Editing a nanobody against heptosyltransferase I

The starting design is a nanobody whose CDR3 runs alongside a strand of the target, pairing backbone to backbone. CDR2 rests on a neighbouring loop and strand, and framework residues extend the interface. The target is lipopolysaccharide heptosyltransferase I from Neisseriaceae, possibly just one domain of it. Every structure and binding effect described here is computed, not measured.

Target sequence: MLSEATPIIRTIKIPPGFTPPENNYPHYRLLPVQTETGRFYCLFFYVTSKDFLILEPKIKRHLAIGKLAEFLKTATYTVYETVYE

Starting nanobody: QVQLVETGGGLVQAGGSLRLSCAASGNIFSKLNLGWFRQAPGKQRELVAAIFTSGSIYYADSVKGRFTISRDNTKGSVYLQMNSLKPEDTAVYYCAATYRSSEYEISLYWGRGTQVTVSS

Predicted starting complex, target first:
């Protein structure tokens, strides 16, 4: 339950060389976030290359896939995954 | 820094209306991509509506035609007008913002939420 969540500030660093595609909008994107305890992802929703929101700032890949399966019950949007190097 | 505070939630009968407000502090309001999310008990949080700096607007299919998102850059506020409410709209509603401060840096801000309960 998020009833006592205070304003949450998260800063996400985008890997060098990332550019959003020219088409296939809206879409979801999993962007890697490497931490000392493992690889996590930031889940984005892009309506255009400039119009986006973060849906989950730090989520394990398998959990993100489960969430996307639910979202895609009502939409047929492309899912991209940026590969972390 | 941005702080988001939601107001306007409450109890309403099915078919009724509510207007949610989210006041954003700080001087970068016009640069925020803004969204309303909701989460019902035992369910995943879902994006309901968004309004972007470009002026683009997004609605989830479940609320199209019933909900309207808008913003007032002068007051630094974003609104969600909810009409024709149904019991399945019952949830905690959250205001959220995404801010791109540079090519490589994106910030997320998230409010505390406001409860909306729709009784049949």
């Amino acid at each position: 339950m998020l009833s006592e969540a205070t304003p949450i500030i998260r800063t996400i660093k985008i890997p060098p060389g990332f550019t959003p595609p020219e088409n296939n909008y809206p879409h979801y994107r999993l962007l890697p976030v490497q931490t000392e305890t493992g690889r996590f992802y930031c889940l984005f929703f892009y309506v255009t290359s400039k119009d986006f929101l973060i849906l989950e700032p730090k989520i394990k890949r398998h959990l993100a896939i489960g969430k996307l399966a639910e979202f895609l019950k009502t939409a047929t949007y492309t899912v991209y995954e940026t590969v972390y190097e | 820094q941005v702080q988001l505070v939601e107001t306007g939630g409450g109890l309403v009968q099915a078919g009724g209306s509510l207007r949610l407000s989210c006041a954003a502090s700080g001087n970068i309001f016009s640069k925020l991509n803004l969204g309303w999310f909701r989460q019902a008990p035992g369910k995943q949080r879902e994006l309901v509506a968004a309004i972007f700096t470009s002026g683009s607007i997004y609605y989830a299919d479940s609320v199209k035609g019933r909900f309207t998102i808008s913003r007032d850059n002068t007051k630094g506020s974003v609104y969600l007008q909810m009409n024709s409410l149904k019991p399945e709209d019952t949830a905690v509603y959250y205001c959220a913002a995404t801010y791109r401060s540079s090519e490589y840096e994106i910030s997320l801000y998230w409010g505390r939420g406001t409860q909306v309960t729709v009784s049949s």

Numbering is sequential along each chain rather than by an antibody scheme. Residues belong to the nanobody unless marked as the target's. Each trial edits the best design so far, called the reference, and is compared with it.

Trial 1. Ser54 in CDR2 hydrogen-bonds to target Asp51, and Ile106 in CDR3 packs against target Ile14, Phe44, Phe52 and Ile54. What follows from Ser54 to Arg with Ile106 to Trp?

Prediction: The pair underperforms in silico and is dropped. Arg54 loses the hydrogen bond and brings its positive charge near target Lys50, while Trp106 misses target Phe44 and Ile54. Charge repulsion or poorer fit could be responsible.

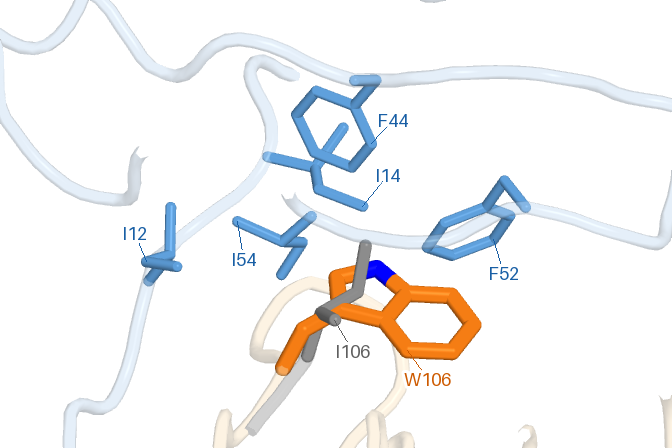
Ile106 to Trp beside target Ile14, Phe44, Phe52 and Ile54, with the old side chain gray, the new one orange and target residues blue. Each close-up shows one of several predicted models, with close polar atoms joined by dashes; the text goes by what most predictions agree on, which may be fewer bonds.

Trial 2. In CDR3, Thr98 lies against target Phe52, Leu53 and Ile54, hydrogen-bonding to the backbone of the last, while Arg100 grazes target Ile14 and Phe52. How do Thr98 to Val and Arg100 to Gln fare?

Prediction: This design is more likely to bind, by the model, and becomes the reference. Val98 keeps the packing without the hydrogen bond, and Gln100 settles against target Phe52. This hydrophobic patch may prefer less polar, uncharged neighbours, though neither edit is tested alone.

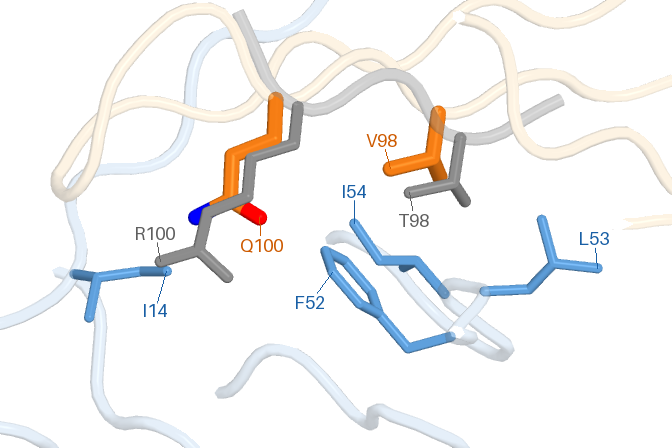
Thr98 to Val and Arg100 to Gln, with target Ile14, Phe52, Leu53 and Ile54.

Trial 3. Tyr104 in CDR3 pairs with the backbone of target Ile14 and rests on target Pro15 and Pro16. What does Tyr104 to Ile do?

Prediction: The two perform about equally in silico, so the reference stays. Ile104 keeps the backbone bond and touches target Ile14 and Pro16, suggesting that the ring is dispensable.

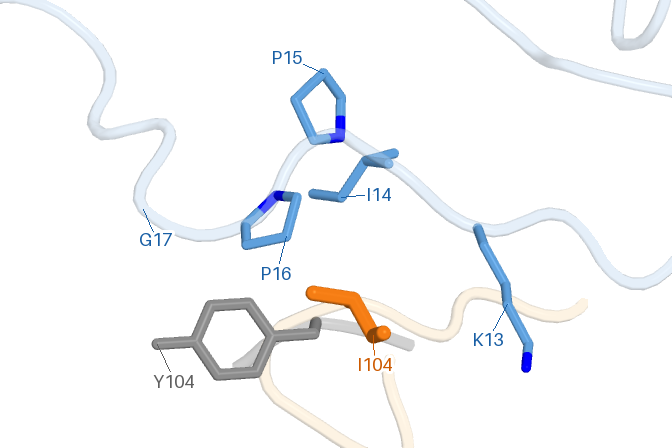
Tyr104 to Ile, with target Ile14, Pro15 and Pro16.

Trial 4. Ser54 bonds to target Asp51, and Tyr109 in CDR3 leans on target Ile9. What about Ser54 to His with Tyr109 to Phe?

Prediction: Binding is about as likely, by the model, and neither edit is kept. His54 also bonds to target Asp51 and Phe109 still meets target Ile9, so both seem to do the old jobs.

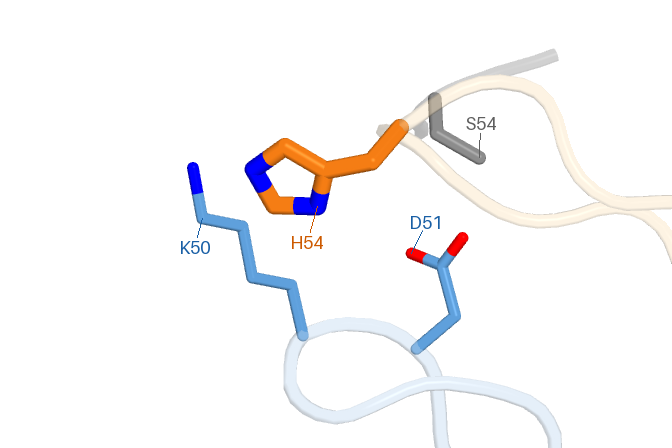
Ser54 to His, with target Lys50 and Asp51.

Trial 5. Ser107 in CDR3 only brushes target Arg10 and Thr11. Does Ser107 to Asp matter?

Prediction: The edit makes little difference in silico and is set aside. Asp107 gains a hydrogen bond to target Thr11, but Gln100 slips off target Phe52, perhaps offsetting it.

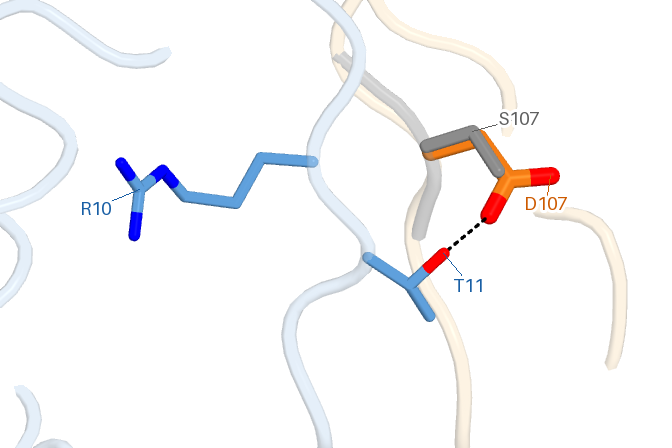
Ser107 to Asp, with target Arg10 and Thr11.

Trial 6. Ser56 in CDR2 hydrogen-bonds to target Asp51. Leu108 in CDR3 pairs with the backbone of target Arg10 and touches target Ile54 and Pro57. What comes of Ser56 to Arg with Leu108 to Asn?

Prediction: The pair outperforms the reference in silico and replaces it. Arg56 forms a salt bridge with target Asp51 and lies along target Val47 and Thr48. Asn108 keeps the backbone bond but loses target Pro57. The salt bridge is a plausible cause, although the edits are not separated.

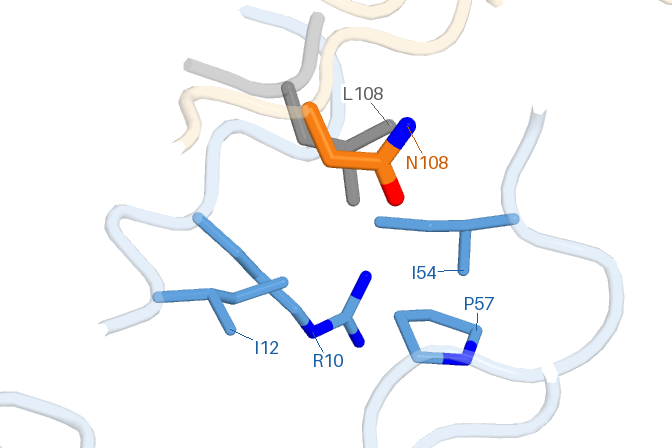
Leu108 to Asn, with target Arg10, Ile54 and Pro57.

Trial 7. Asn33 in CDR1 hydrogen-bonds to the backbone of target Lys50 and Phe52, and the Asn108 side chain touches target Ile54. How do Asn33 to Ser and Asn108 to Tyr compare?

Prediction: They come out level in silico, and the reference stands. Ser33 loses those bonds, while Tyr108 spreads onto target Arg10, Ile12 and Pro57. Gain and loss may cancel, or both may be minor.

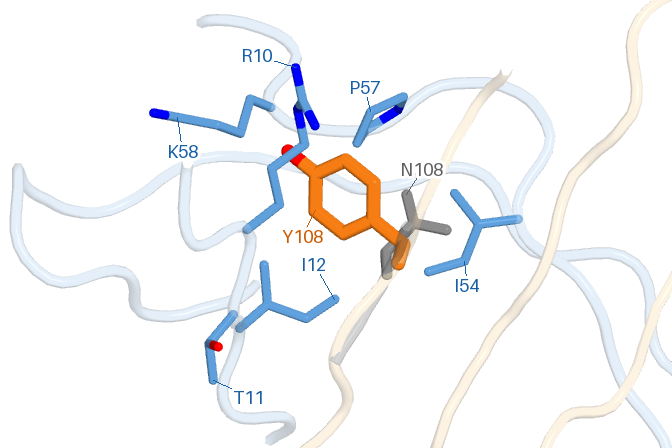
Asn108 to Tyr, with target Arg10, Ile12, Ile54 and Pro57.

Trial 8. Phe52 in CDR2 sits against target Val47, Asp51, Phe52 and Leu53, and Asn108 against target Ile54. What if Phe52 to Tyr accompanies Asn108 to Tyr?

Prediction: By the model, the chance of binding hardly moves, and neither edit is adopted. Tyr52 keeps its neighbours except target Leu53, so a similar ring appears acceptable. Tyr108 adds packing and a hydrogen bond to the backbone of target Ile9, without evident benefit.

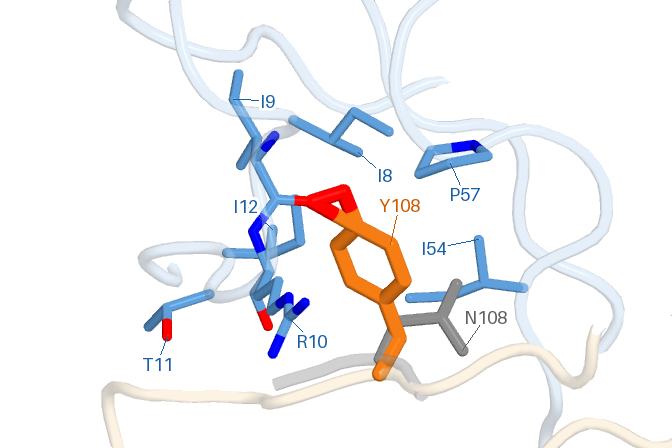
Asn108 to Tyr, with target Ile9, Arg10, Ile12, Ile54 and Pro57.

Trial 9. Tyr58 in CDR2 contacts target Phe45 and Tyr77. What is the effect of Tyr58 to Asn?

Prediction: Performance in silico is similar, so Tyr58 remains. The smaller Asn58 still reaches target Phe45 and trades target Tyr77 for Val47, which suggests a tolerant position.

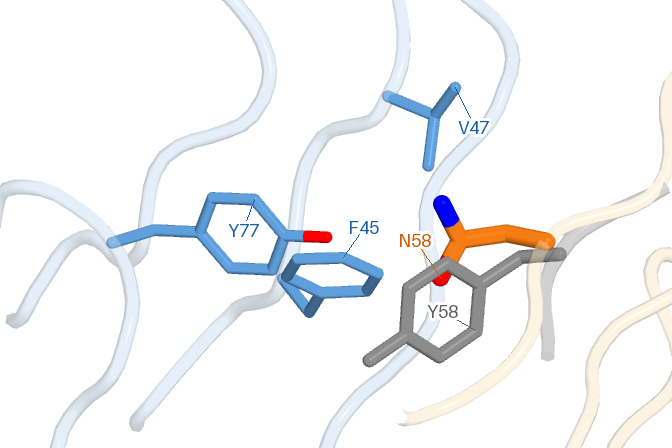
Tyr58 to Asn, with target Phe45, Val47 and Tyr77.

Trial 10. Leu34 in CDR1 skims target Leu53, while Phe52 covers target Val47, Asp51, Phe52 and Leu53. How do Leu34 to Val and Phe52 to Ser fare?

Prediction: The model makes this design less likely to bind, and it is discarded. Val34 remains marginal. Ser52 hydrogen-bonds to target Asp51 but gives up the ring's hydrophobic contacts, the likelier cost, although Val34 could contribute.

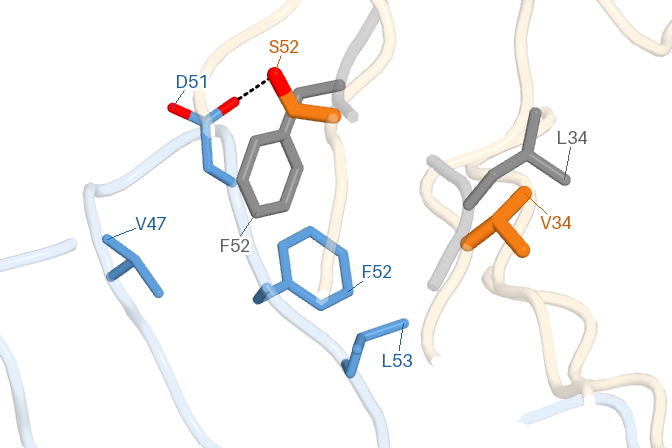
Phe52 to Ser and Leu34 to Val, with target Val47, Asp51, Phe52 and Leu53.

Trial 11. Asn108 bonds to the backbone of target Arg10 and touches target Ile54. What does Asn108 to Phe do alone?

Prediction: It matches the reference in silico and is not kept. The ring adds contacts with target Arg10, Ile12 and Pro57, but extra packing here seems to earn little.

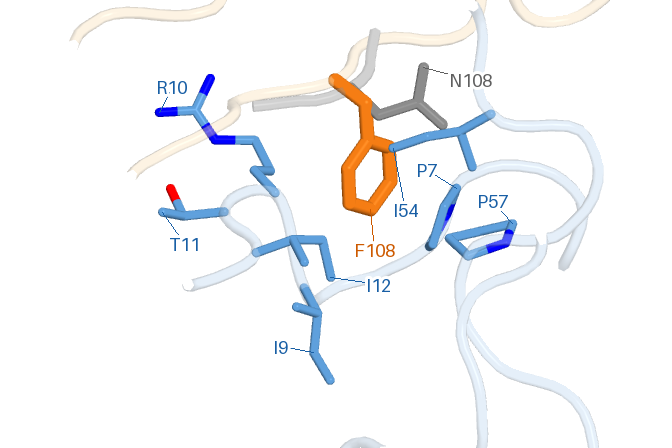
Asn108 to Phe, with target Arg10, Ile12, Ile54 and Pro57.

Trial 12. Ala50 in CDR2 lightly touches target Leu53, and Tyr104 pairs with and rests on target Ile14. What follows from Ala50 to Lys with Tyr104 to Arg?

Prediction: The design is far less likely to bind, by the model, and is dropped. No reliable placement on the target emerges, so contacts cannot explain the result. Long, charged side chains may suit these hydrophobic surroundings poorly, but either edit could be responsible.

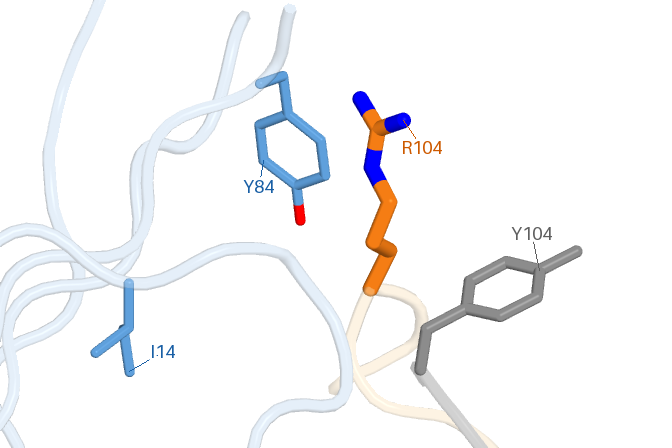
Tyr104 to Arg, with target Ile14 and Tyr84.

Trial 13. Leu34 skims target Leu53, and Ile106 now packs against target Phe44 and Phe52. What about Leu34 to Thr with Ile106 to Phe?

Prediction: Little changes in silico, and the reference holds. Thr34 stays peripheral, while Phe106 keeps both aromatic partners and adds target Ile14. The site apparently has room for this ring.

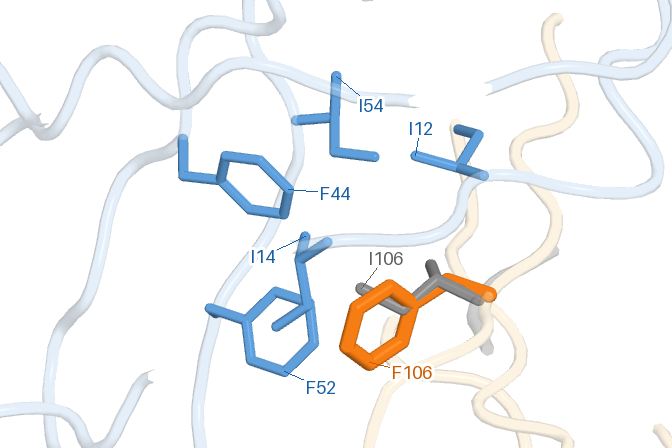
Ile106 to Phe, with target Ile14, Phe44 and Phe52.

Trial 14. Besides meeting target Phe44 and Phe52, Ile106 pairs with the backbone of target Ile12. How does Ile106 to Val compare?

Prediction: The model finds binding about equally likely, so Ile106 stays. Val106 keeps the pairing and packs on target Ile12 and Phe52, losing target Phe44. A smaller hydrophobic side chain seems sufficient.

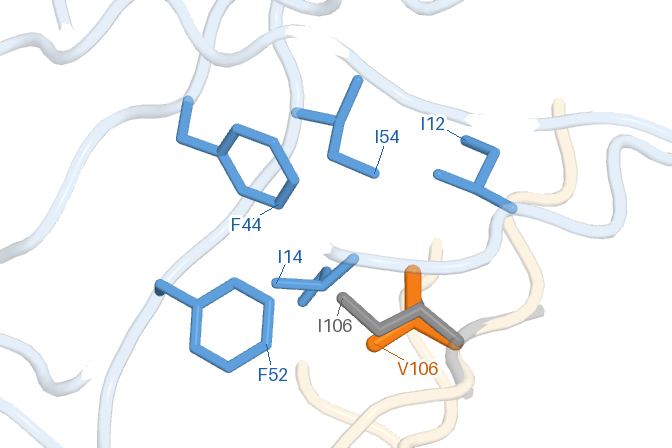
Ile106 to Val, with target Ile12, Phe44 and Phe52.

Trial 15. Phe52 lies on target Val47, Asp51, Phe52 and Leu53, and Asn108 touches target Ile54. What comes of Phe52 to Met with Asn108 to Asp?

Prediction: This pair underperforms in silico and is not carried forward. Both residues keep the same partners, so the contacts offer no clear explanation. Losing a rigid ring or placing a charge beside target Ile54 might be costly.

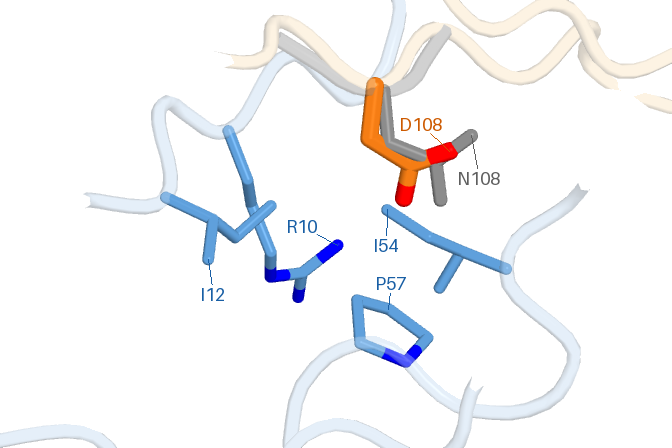
Asn108 to Asp, with target Arg10 and Ile54.

Trial 16. Ser107 sits at the fringe of target Arg10 and Thr11. What does Ser107 to Glu do?

Prediction: By the model, the design is more likely to bind, and it becomes the reference. Glu107 itself still makes scant contact, while framework Gln44 gains a hydrogen bond to target Lys67 and Phe37 reaches target Leu53. Such shifts also occur in trials without a gain, so the cause is unclear. Charge alone is a doubtful explanation, since Asp107 did not help an earlier reference.

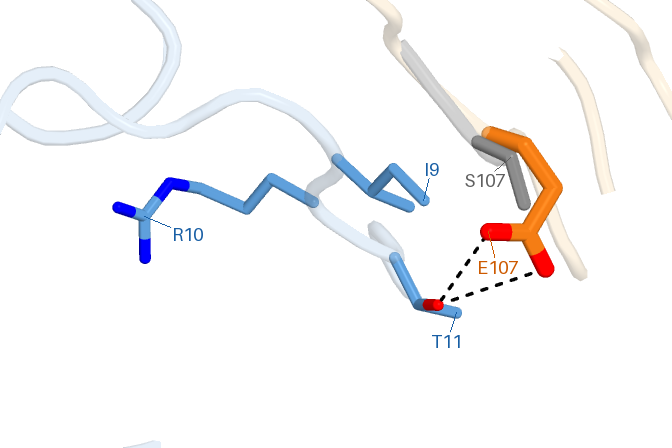
Ser107 to Glu, with target Arg10 and Thr11.

Trial 17. Asn108 touches target Ile54, and Tyr109 rests on target Ile9. How do Asn108 to Gly and Tyr109 to Leu fare?

Prediction: In silico they underperform, leaving the reference in place. Gly108 keeps its backbone bond but loses the packing, while Leu109 still meets target Ile9. Glycine may loosen the paired strand, though the lost ring could also matter.

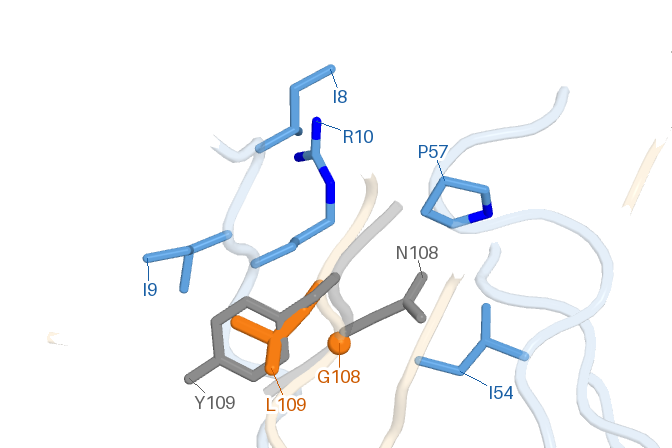
Asn108 to Gly and Tyr109 to Leu, with target Ile9, Arg10 and Ile54.

The best design overall comes from trial 16 and carries Ser56 to Arg, Thr98 to Val, Arg100 to Gln, Ser107 to Glu and Leu108 to Asn. It far outperforms the start in silico, with a confidently modelled interface.

Final nanobody: QVQLVETGGGLVQAGGSLRLSCAASGNIFSKLNLGWFRQAPGKQRELVAAIFTSGRIYYADSVKGRFTISRDNTKGSVYLQMNSLKPEDTAVYYCAAVYQSSEYEIENYWGRGTQVTVSS

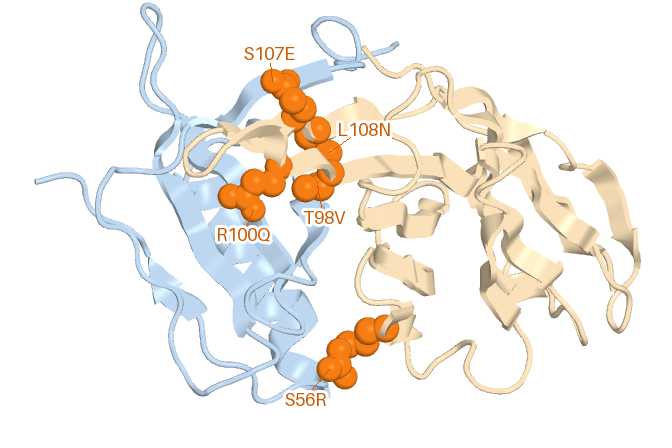
The whole final complex, with the target pale blue, the nanobody pale orange and side chains that differ from the start as orange spheres.

The predictions favor a CDR3 whose positions 104, 106, 108 and 110 pair with the backbone of target Ile14, Ile12, Arg10 and Ile8. They favor hydrophobic side chains against the patch around target Phe52: Val at 98, Ile, Val or Phe at 106, and an aromatic ring at 52. Near target Asp51, they favor Ser or His at 54 and Arg at 56. Glu is preferred at 107, for unclear reasons, while 108 accepts Asn or an aromatic ring. Framework Phe37, Gln44, Arg45 and Leu47 complete the modelled interface but were never varied.

The predictions disfavor Lys50 with Arg104 most strongly. They also count against Arg54 near target Lys50, Trp106, Ser or Met at 52, and Asp or Gly at 108, although each appears only alongside another edit.